# Nanobody edits against a peptidase A2 domain-containing protein

The target was a peptidase A2 domain-containing protein from unclassified Chloroflexota.

Target sequence: MISPYSTDYFPAAPTIEVNLGLPYETFRNGLLLAFVDTGADATIVPTRYLVELDAPIDNHKYARSQWGERRMVDIYVLDIGIGDSRILSVETIGDASGEEIVLGRDVLNKLILTLNGPNQFLELRA

Starting nanobody, numbered sequentially along the chain: QVQLVESGGGLVQAEGSLRLSCLVSGDISSNYNIGWYRQAPGKQREFVARINSLGKIKYADSVRGRFTISKDNSKKTLYLQMGSLQPEDTAVYYCRLLGRGDYWGQGTQVTVSS

Predicted starting complex, target first:
């Protein structure tokens, strides 16, 4: 599977289309663009999608910001569709202020991924 | 710890009706979904209906208009009123609560004969 970088951002960003769903349910209608971020520990989902899915809060955890501050975050358990794969029961962080899905290492470490910056695409192998 | 116990399953003729109950016990979150899922022999478990802690309801397309989910908070009981039953509705029906954990009942068999 090959996914072009998004040029809506500068510099162009590695992105991939994903789907979201509650465990044991069909995915929501419509693919969503997610940022690939190997620097993120966990996957982050804007709360508007969590509300649409009726996703309940699974847990509250402390997480560190990029400046080392601890803050309480809400955890939502989702299945994530990427290509033909369904990644089960991902503990995602809800993000009330952001607009983008961020795929962190919790998802990315389950994938074989090649970032081709000079040609501005990524390749995902199952 | 949450426990869910289903009851009300059985054998019913096509076009018949059945009411399932799920008794909920234990310490549950104020933010949750509770609902019904089913699994027919040789098939994957599938969503039927759910209601969240705010009372918002969702049905699978296959049961919309035929099934009604409700809850009685004073009795700590979730209900599924199943009408216009067809042989395709034959399955083990599971009660599930999602919220600070993912809890399932043991299931109750529903068999719809033609």
């Amino acid at each position: 599977m090959i996914s072009p970088y998004s040029t809506d951002y500068f510099p162009a960003a590695p992105t991939i289309e994903v789907n979201l769903g509650l465990p044991y349910e069909t995915f929501r209608n419509g693919l969503l663009l997610a940022f690939v971020d190997t620097g993120a520990d966990a996957t982050i989902v804007p709360t508007r999608y969590l509300v649409e899915l009726d996703a309940p809060i699974d847990n509250h955890k402390y997480a560190r910001s990029q400046w080392g501050e601890r803050r309480m975050v809400d955890i939502y358990v989702l299945d994530i569709g990427i290509g033909d794969s369904r990644i089960l029961s991902v503990e995602t962080i809800g993000d009330a202020s952001g607009e983008e899905i961020v795929l962190g290492r919790d998802v990315l470490n389950k994938l074989i991924l090649t970032l081709n910056g000079p040609n501005q695409f990524l390749e995902l192998r199952a | 710890q949450v426990q869910l116990v289903e009851s009300g399953g059985g054998l019913v003729q096509a076009e018949g009706s059945l009411r399932l109950s799920c008794l909920v016990s234990g310490d549950i979150s104020s933010n949750y979904n509770i609902g019904w899922y089913r699994q027919a022999p040789g098939k994957q478990r599938e969503f039927v209906a759910r209601i969240n802690s705010l009372g918002k309801i969702k049905y699978a397309d296959s049961v919309r208009g035929r099934f009604t989910i409700s809850k009685d908070n004073s009795k700590k009981t979730l209900y599924l009123q199943m009408g216009s039953l067809q042989p395709e509705d034959t399955a083990v029906y599971y009660c599930r609560l999602l919220g600070r954990g993912d809890y399932w009942g043991q299931g109750t068999q529903v068999t719809v004969s033609s």

All structures and effects on binding described here were inferred by computation, not measured.

## CDR1 and CDR3 along the target's Pro56 to Asp58

Round 1 made two edits to the nanobody, Asn33→Val in CDR1 and Gly101→Arg in CDR3. The predicted verdict was greatly reduced binding, with no reliable placement on the target. Asn33 had rested on the target's Pro56 and hydrogen-bonded to its Asp54 backbone, while the Gly101 backbone had bonded to target Asp58. Valine lacks a polar side chain and arginine needs far more room than glycine, so either could have been responsible.

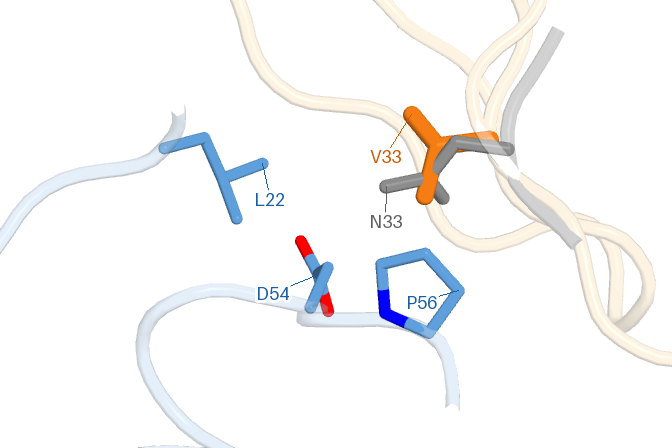
Asn33→Val near target Leu22, Asp54 and Pro56, with the old side chain gray, the new one orange and the target's residues blue. In every panel, a dashed line is a polar contact in that particular model; the text counts only contacts that most of the models share.

Round 2 tried Arg100→Glu alone, which seemed to hurt predicted binding badly and left no dependable pose. Arg100, in CDR3, had formed backbone-to-backbone hydrogen bonds with the target's Ile57 and Asp58, and another hydrogen bond to its His60. Glutamate has the same backbone groups, so these contacts did not readily explain so large a loss.

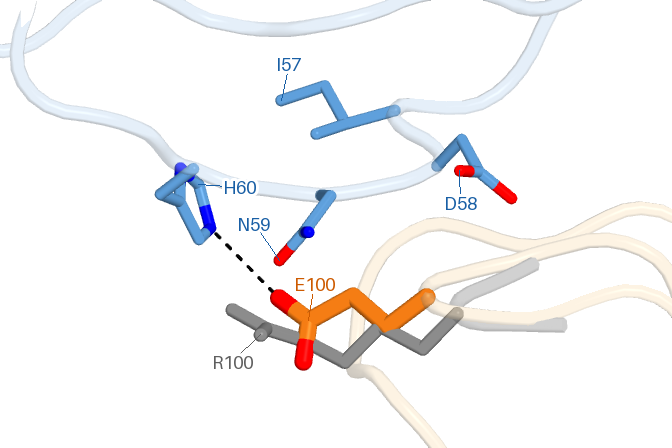
Arg100→Glu beside target Ile57, Asp58, Asn59 and His60.

Round 3 introduced Leu98→Met in CDR3. Its effect on predicted binding was positive, and the variant became the best design so far. Both side chains lay against the target's Pro56, and the nanobody's Arg96 gained a contact with target Tyr24. Methionine is hydrophobic like leucine but unbranched and more flexible, which may have let it fit this surface more comfortably.

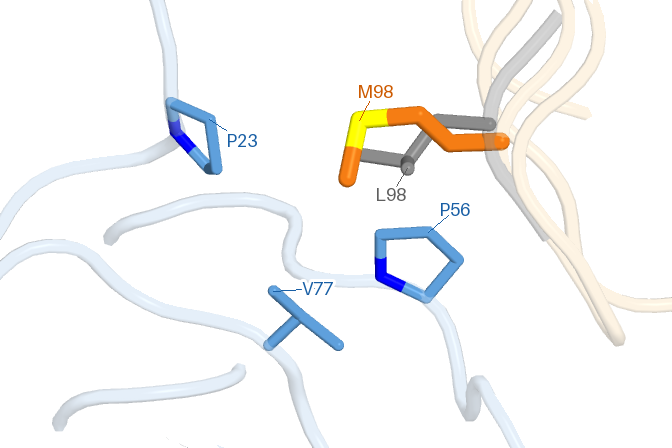
Leu98→Met among target Pro23, Pro56 and Val77.

## The loops around the target's Asp54 and Pro23

Round 4 paired Tyr32→His in CDR1 with Asn52→Glu in CDR2. The computed verdict was much weaker binding than for the Met98 design, and the complex was unresolved. Tyr32 had only grazed the target's Pro56, and Asn52 its Asp54. A glutamate near that aspartate might have been repelled, although the histidine could also have mattered.

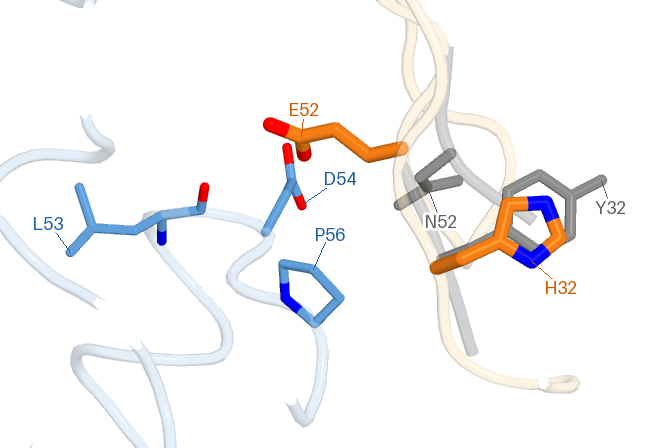
Tyr32→His and Asn52→Glu, laid onto the earlier design's pose, near target Leu53, Asp54 and Pro56.

Round 5 combined Lys58→Tyr, Arg96→Tyr and Arg100→Glu, which appeared very harmful to predicted binding. No trustworthy pose emerged. Lys58, in CDR2, had formed a salt bridge with the target's Glu25, Arg96 had bonded to its Pro23 backbone and touched Tyr24, and Arg100 had paired with its Ile57 and Asp58 backbone. Removing three positive charges plausibly suited this acidic surface poorly.

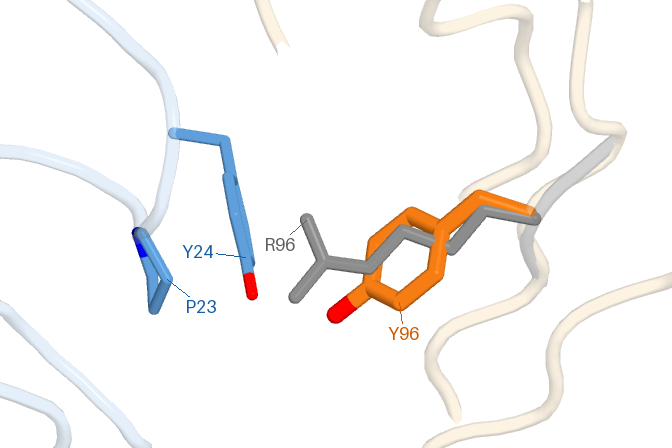
Arg96→Tyr, laid onto the earlier design's pose, beside target Pro23 and Tyr24.

Round 6 repeated Arg100→Glu alone, now with Met98 present. The expected effect on binding was negative, and the edit was dropped. Glu100 kept the backbone bond to target Ile57 and bonded to His60, but lost the pairing with Asp58. Three other contacts also went: nanobody Asn31 with target Pro56, Arg50 with the target's Leu53 backbone, and Arg96 with its Pro23 backbone. The edit thus seemed to loosen the interface well beyond its own position.

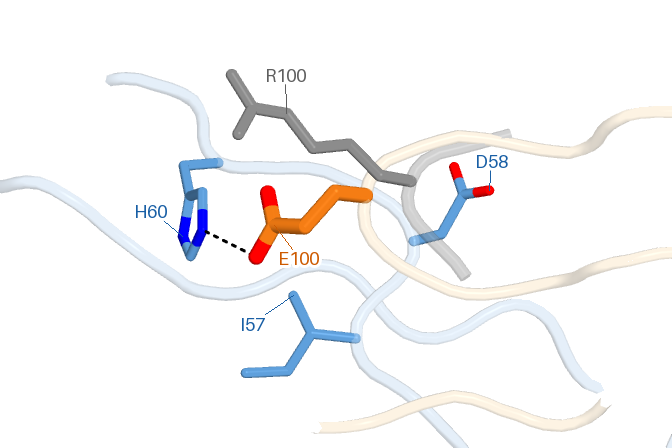
Arg100→Glu beside target Ile57, Asp58 and His60.

## CDR1 and CDR3 around the target's Pro56

Round 7 made Asn31→Leu and Asn33→Asp, both in CDR1. The verdict was a steep fall in predicted binding, without a credible pose. Both asparagines had touched the target's Pro56, with Asn31 bonding to its Ile57 backbone and Asn33 to its Asp54 backbone. Leucine offers no side-chain hydrogen bond, and aspartate would bring negative charge close to Asp54, so both edits were suspect.

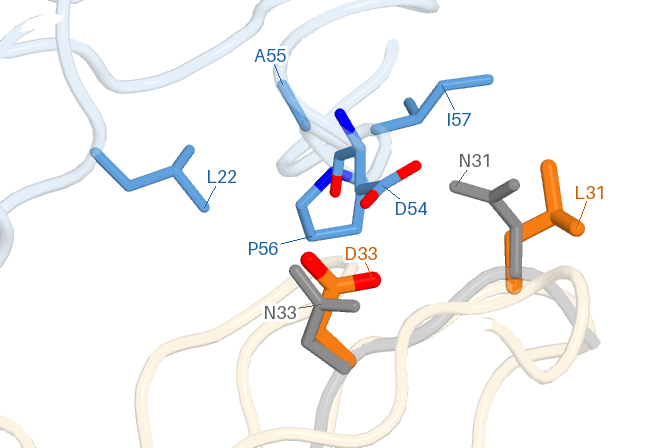
Asn31→Leu and Asn33→Asp, laid onto the earlier design's pose, near target Asp54, Pro56 and Ile57.

Round 8 tested Asn31→Leu with Lys56→Arg and Gly99→Leu. Together they seemed to damage modelled binding severely, and the nanobody found no convincing position. Besides the Asn31 contacts, the edits involved the salt bridge from Lys56 in CDR2 to target Asp54, and the light touch of Gly99 on target Pro56 and Ile57. Arginine preserved the charge, but leucine in place of glycine may have crowded CDR3.

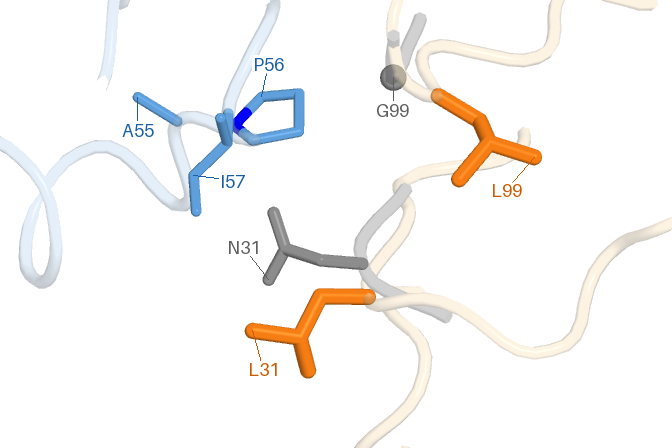
Asn31→Leu and Gly99→Leu near target Ala55, Pro56 and Ile57.

Round 9 brought together Tyr32→Leu, Arg96→Gln and Arg100→Lys. The predicted effect on binding was strongly negative, and the pose was uncertain. Tyr32 had been marginal at the target's Pro56, whereas Arg96 had engaged its Pro23 and Tyr24, and Arg100 its Ile57 and Asp58. The shorter glutamine perhaps could not reach the Pro23 backbone, though that edit was not tested separately.

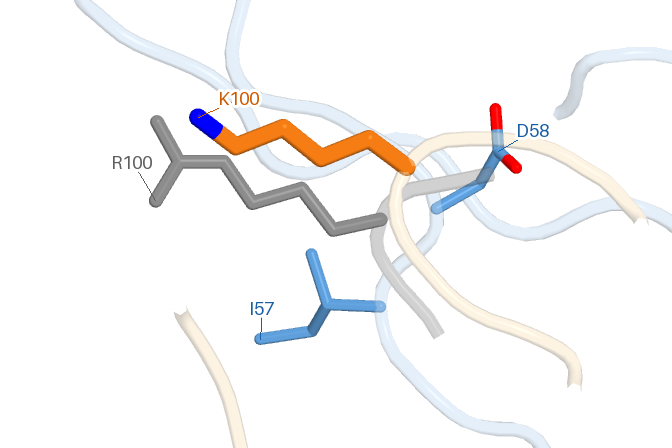
Arg100→Lys, laid onto the earlier design's pose, beside target Ile57 and Asp58.

Round 10 tried Leu54→Tyr in CDR2 with Met98→Trp. The computed verdict was sharply reduced binding, again with no settled pose. The nanobody's Leu54 had made no lasting contact, while Met98 had sat against the target's Pro56. A rigid indole ring may have been too bulky for that site, although the tyrosine could not be excluded as a cause.

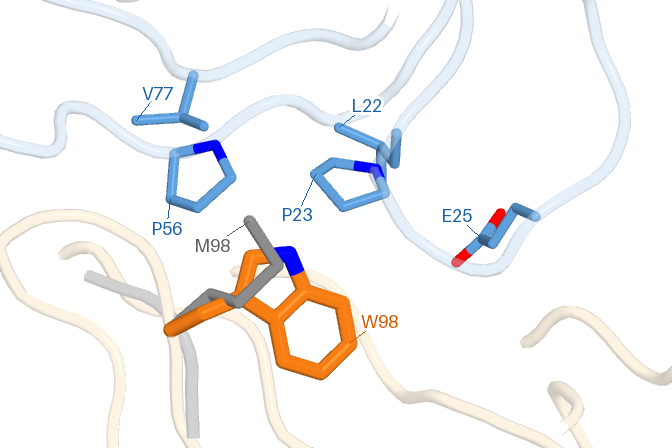
Met98→Trp, laid onto the earlier design's pose, among target Leu22, Pro23, Pro56 and Val77.

Round 11 combined Ser29→Ala, Asn31→Asp and Arg100→Glu. The set seemed to help predicted binding, and all three edits entered the best design so far. Position 29 made no regular contact before or after. Asp31, like the similarly shaped asparagine, touched the target's Pro56 and bonded to its Ile57 backbone. Glu100 bonded to target Ile57 and His60 as in round 6. These contacts did not explain the gain, but one or both CDR1 edits apparently offset the cost that Glu100 had carried alone.

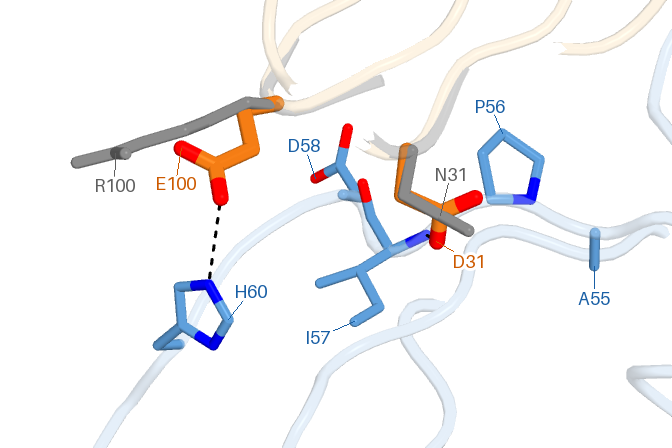
Asn31→Asp and Arg100→Glu along target Pro56, Ile57, Asp58 and His60.

## The acidic patch and its hydrophobic neighbors

Round 12 made the single edit Lys56→Ser. Its effect on predicted binding was strongly negative. Lysine had lain against the target's Asp54 and formed a salt bridge with it, whereas serine held no contact. The nanobody's Asn52 now touched and bonded to Asp54, but Arg50 lost its packing against target Glu25 and Asp54, and Lys58 lost its salt bridge to Glu25. The long, positive side chain therefore appeared to help hold CDR2 as a whole on the acidic patch.

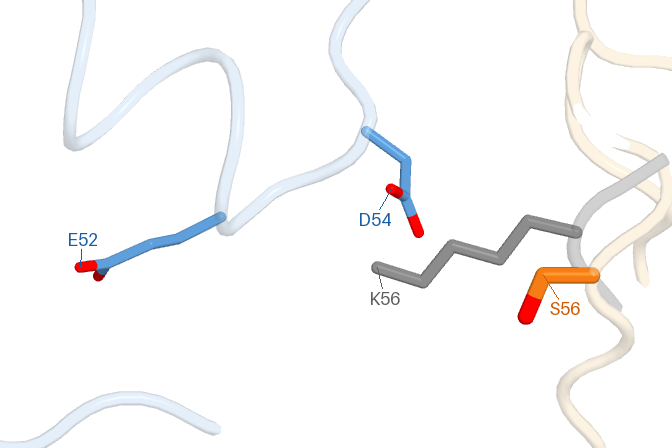
Lys56→Ser near target Glu52 and Asp54.

Round 13 made Asp31→Asn, Arg96→Leu and Gly101→Leu. The modelled verdict was far poorer binding, with no secure placement. Asparagine at position 31 had earlier made the same contacts as aspartate with target Pro56 and Ile57, so the leucines were the likelier causes. One removed the arginine that bonded to the target's Pro23 backbone and touched Tyr24, and the other added bulk where glycine had bonded to its Asp58.

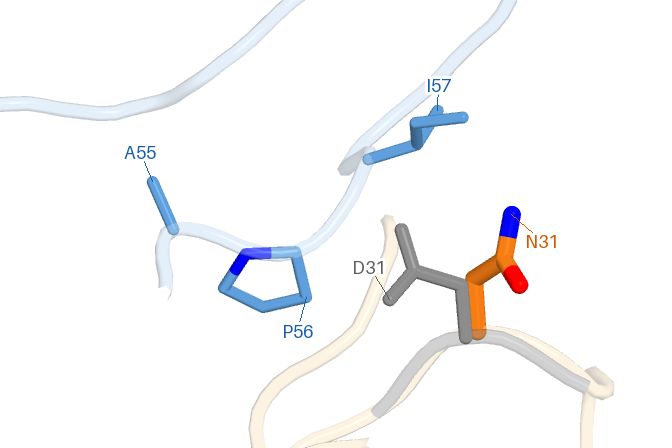
Asp31→Asn, laid onto the earlier design's pose, near target Ala55, Pro56 and Ile57.

Round 14 paired Asn33→Phe with Glu100→Gly. This appeared to help predicted binding, and the pair was carried into the best design so far. Phe33 gave up the bond to the target's Asp54 backbone but covered Leu22 as well as Pro56. Gly100 lost the bond to target His60 and kept the backbone pairing with Ile57. Met98 gained contact with target Pro23, while Arg96 left Tyr24. An aromatic ring plausibly suited the leucine and proline surface, although neither edit could be credited alone.

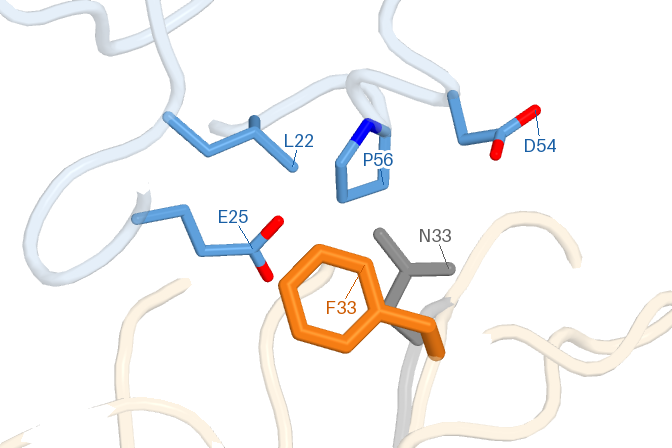
Asn33→Phe among target Leu22, Glu25, Asp54 and Pro56.

Round 15 tested Arg96→Ile with Met98→Leu. The expected effect on binding was heavily negative, and no clear pose remained. Arg96 had bonded to the target's Pro23 backbone, which an isoleucine side chain cannot do, and Met98 had nestled among its Pro23, Pro56 and Val77. Round 3 had already favored methionine over leucine, so both edits may have contributed.

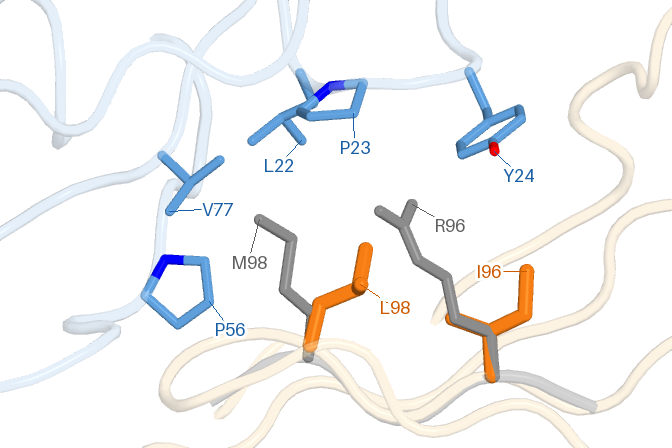
Met98→Leu and Arg96→Ile, laid onto the earlier design's pose, near target Pro23, Tyr24, Pro56 and Val77.

Round 16 combined Arg50→Gln, Lys56→Arg and Gly99→Asn. The verdict was a large loss of predicted binding, with the complex poorly defined. Arg50 had formed salt bridges to the target's Glu25 and Asp54, Lys56 had bridged to Asp54, and Gly99 had just brushed target Pro56 and Ile57. Neutral glutamine could replace neither of Arg50's bridges, a plausible but unisolated cause.

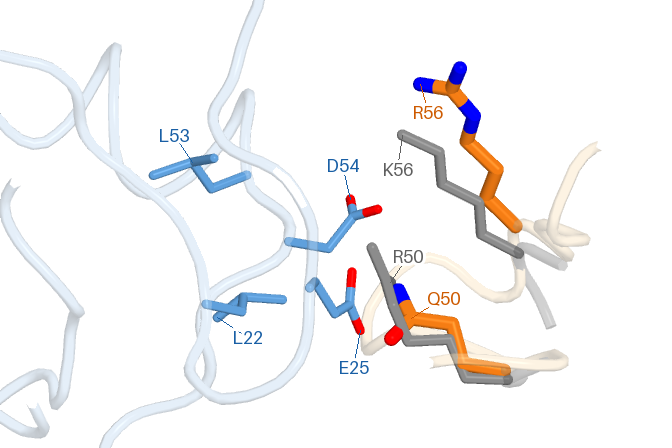
Arg50→Gln and Lys56→Arg, laid onto the earlier design's pose, near target Glu25 and Asp54.

Round 17 made Lys56→Ile and Gly101→Asn, which seemed to hurt computed binding greatly. Ile56 lost hold of the target's Asp54. As in round 12, the nanobody's Asn52 took up contact with that aspartate while Arg50 stopped packing against it. Asn101 only skimmed target Asp58, where glycine had made hydrogen bonds through its backbone, perhaps because the loop needed glycine's conformational freedom.

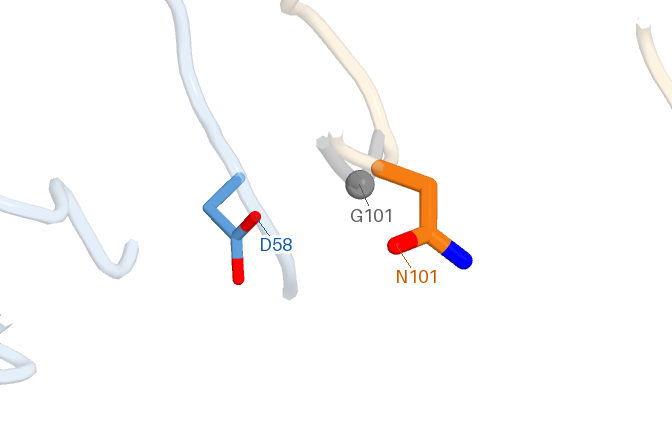
Gly101→Asn beside target Asp58.

## Position 33 and the surrounding contacts

Round 18 tried Phe33→Met with Asp102→Ser. The effect on modelled binding was strongly negative. Met33 still touched the target's Leu22 and Pro56, and position 102 remained at the fringe of its Asp58. The nanobody's Arg50 gained contact with target Leu22 but stopped packing against Asp54, while Asp31 lost its bond to the target's Ile57 backbone and Tyr37 its bond to Glu25. The rigid ring may have supported neighboring contacts better, though the serine could also have played a part.

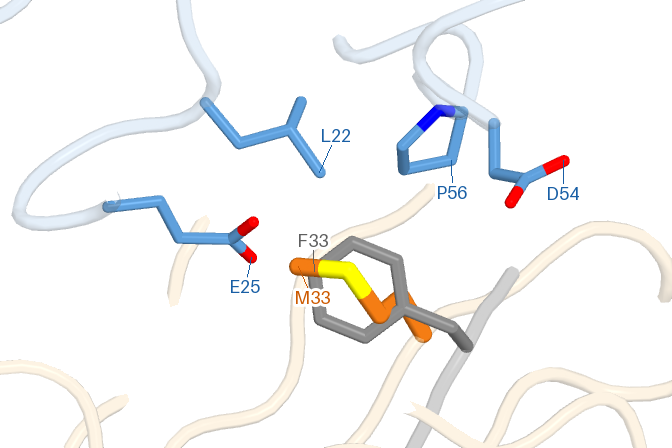
Phe33→Met among target Leu22, Glu25, Asp54 and Pro56.

Round 19 combined Asp31→Phe, Phe33→His and Arg96→Ile. The predicted verdict was greatly reduced binding, with no reliable pose. The edits removed the residues that had bonded to the target's Ile57 and Pro23 backbone, and placed a smaller, more polar ring where Phe33 had met its Leu22 and Pro56. Any of these could have contributed.

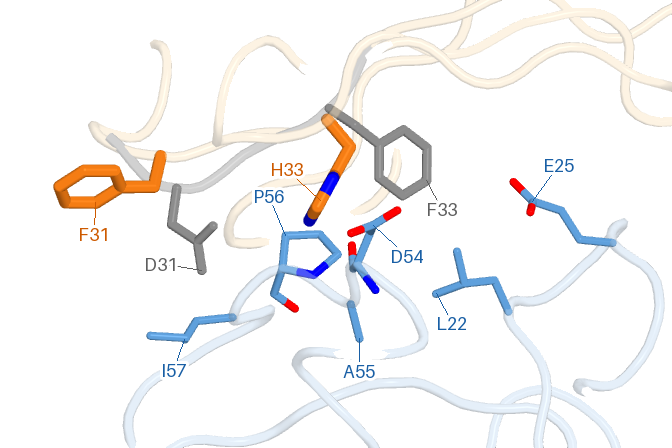
Phe33→His and Asp31→Phe, laid onto the earlier design's pose, near target Leu22, Pro56 and Ile57.

## What the predictions favored at this interface

The best design overall came from round 14 and differed from the start by Ser29→Ala, Asn31→Asp, Asn33→Phe, Leu98→Met and Arg100→Gly. It had a confidently modelled interface and far better predicted binding than the starting nanobody.

Its sequence: QVQLVESGGGLVQAEGSLRLSCLVSGDIASDYFIGWYRQAPGKQREFVARINSLGKIKYADSVRGRFTISKDNSKKTLYLQMGSLQPEDTAVYYCRLMGGGDYWGQGTQVTVSS

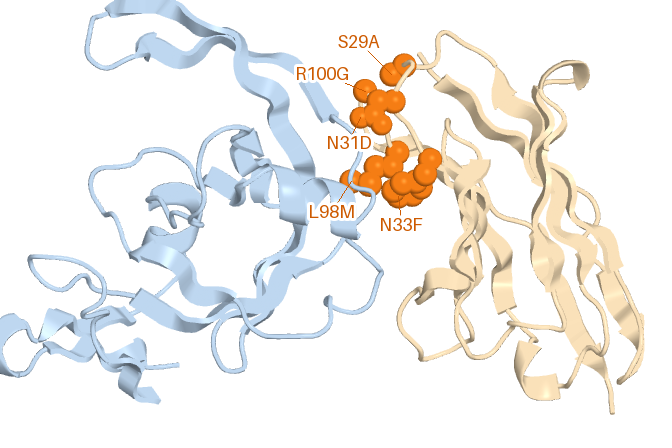
The whole final complex, with the target pale blue, the nanobody pale orange and the side chains that differ from the start as orange spheres.

The predictions favored hydrophobic cover for the target's Leu22, Pro23, Pro56 and Val77, supplied by an aromatic Phe33 and a flexible Met98. At the target's Glu25 and Asp54, they favored long, positive side chains, Arg50 and Lys56. Only the preferences for Met98 and Lys56 among these rested on single edits. The nanobody's framework completed the site, with Tyr37, Arg45 and Trp104 against target Tyr24, and Tyr37 and Phe47 meeting Glu25.

The target's backbone was the other main partner. The favored design used a small polar residue at position 31 for target Ile57, Arg96 for target Pro23, and Gly100 and Gly101 for backbone pairing with target Ile57 and Asp58. Position 100 accepted different residues depending on the rest of the sequence.

The predictions argued against removing positive charge from CDR2 at the acidic patch. Less directly, since these edits always came with others, they disfavored replacing Arg96, putting large hydrophobic residues at position 31, tryptophan at position 98, or any of the tested side chains on Gly99 and Gly101.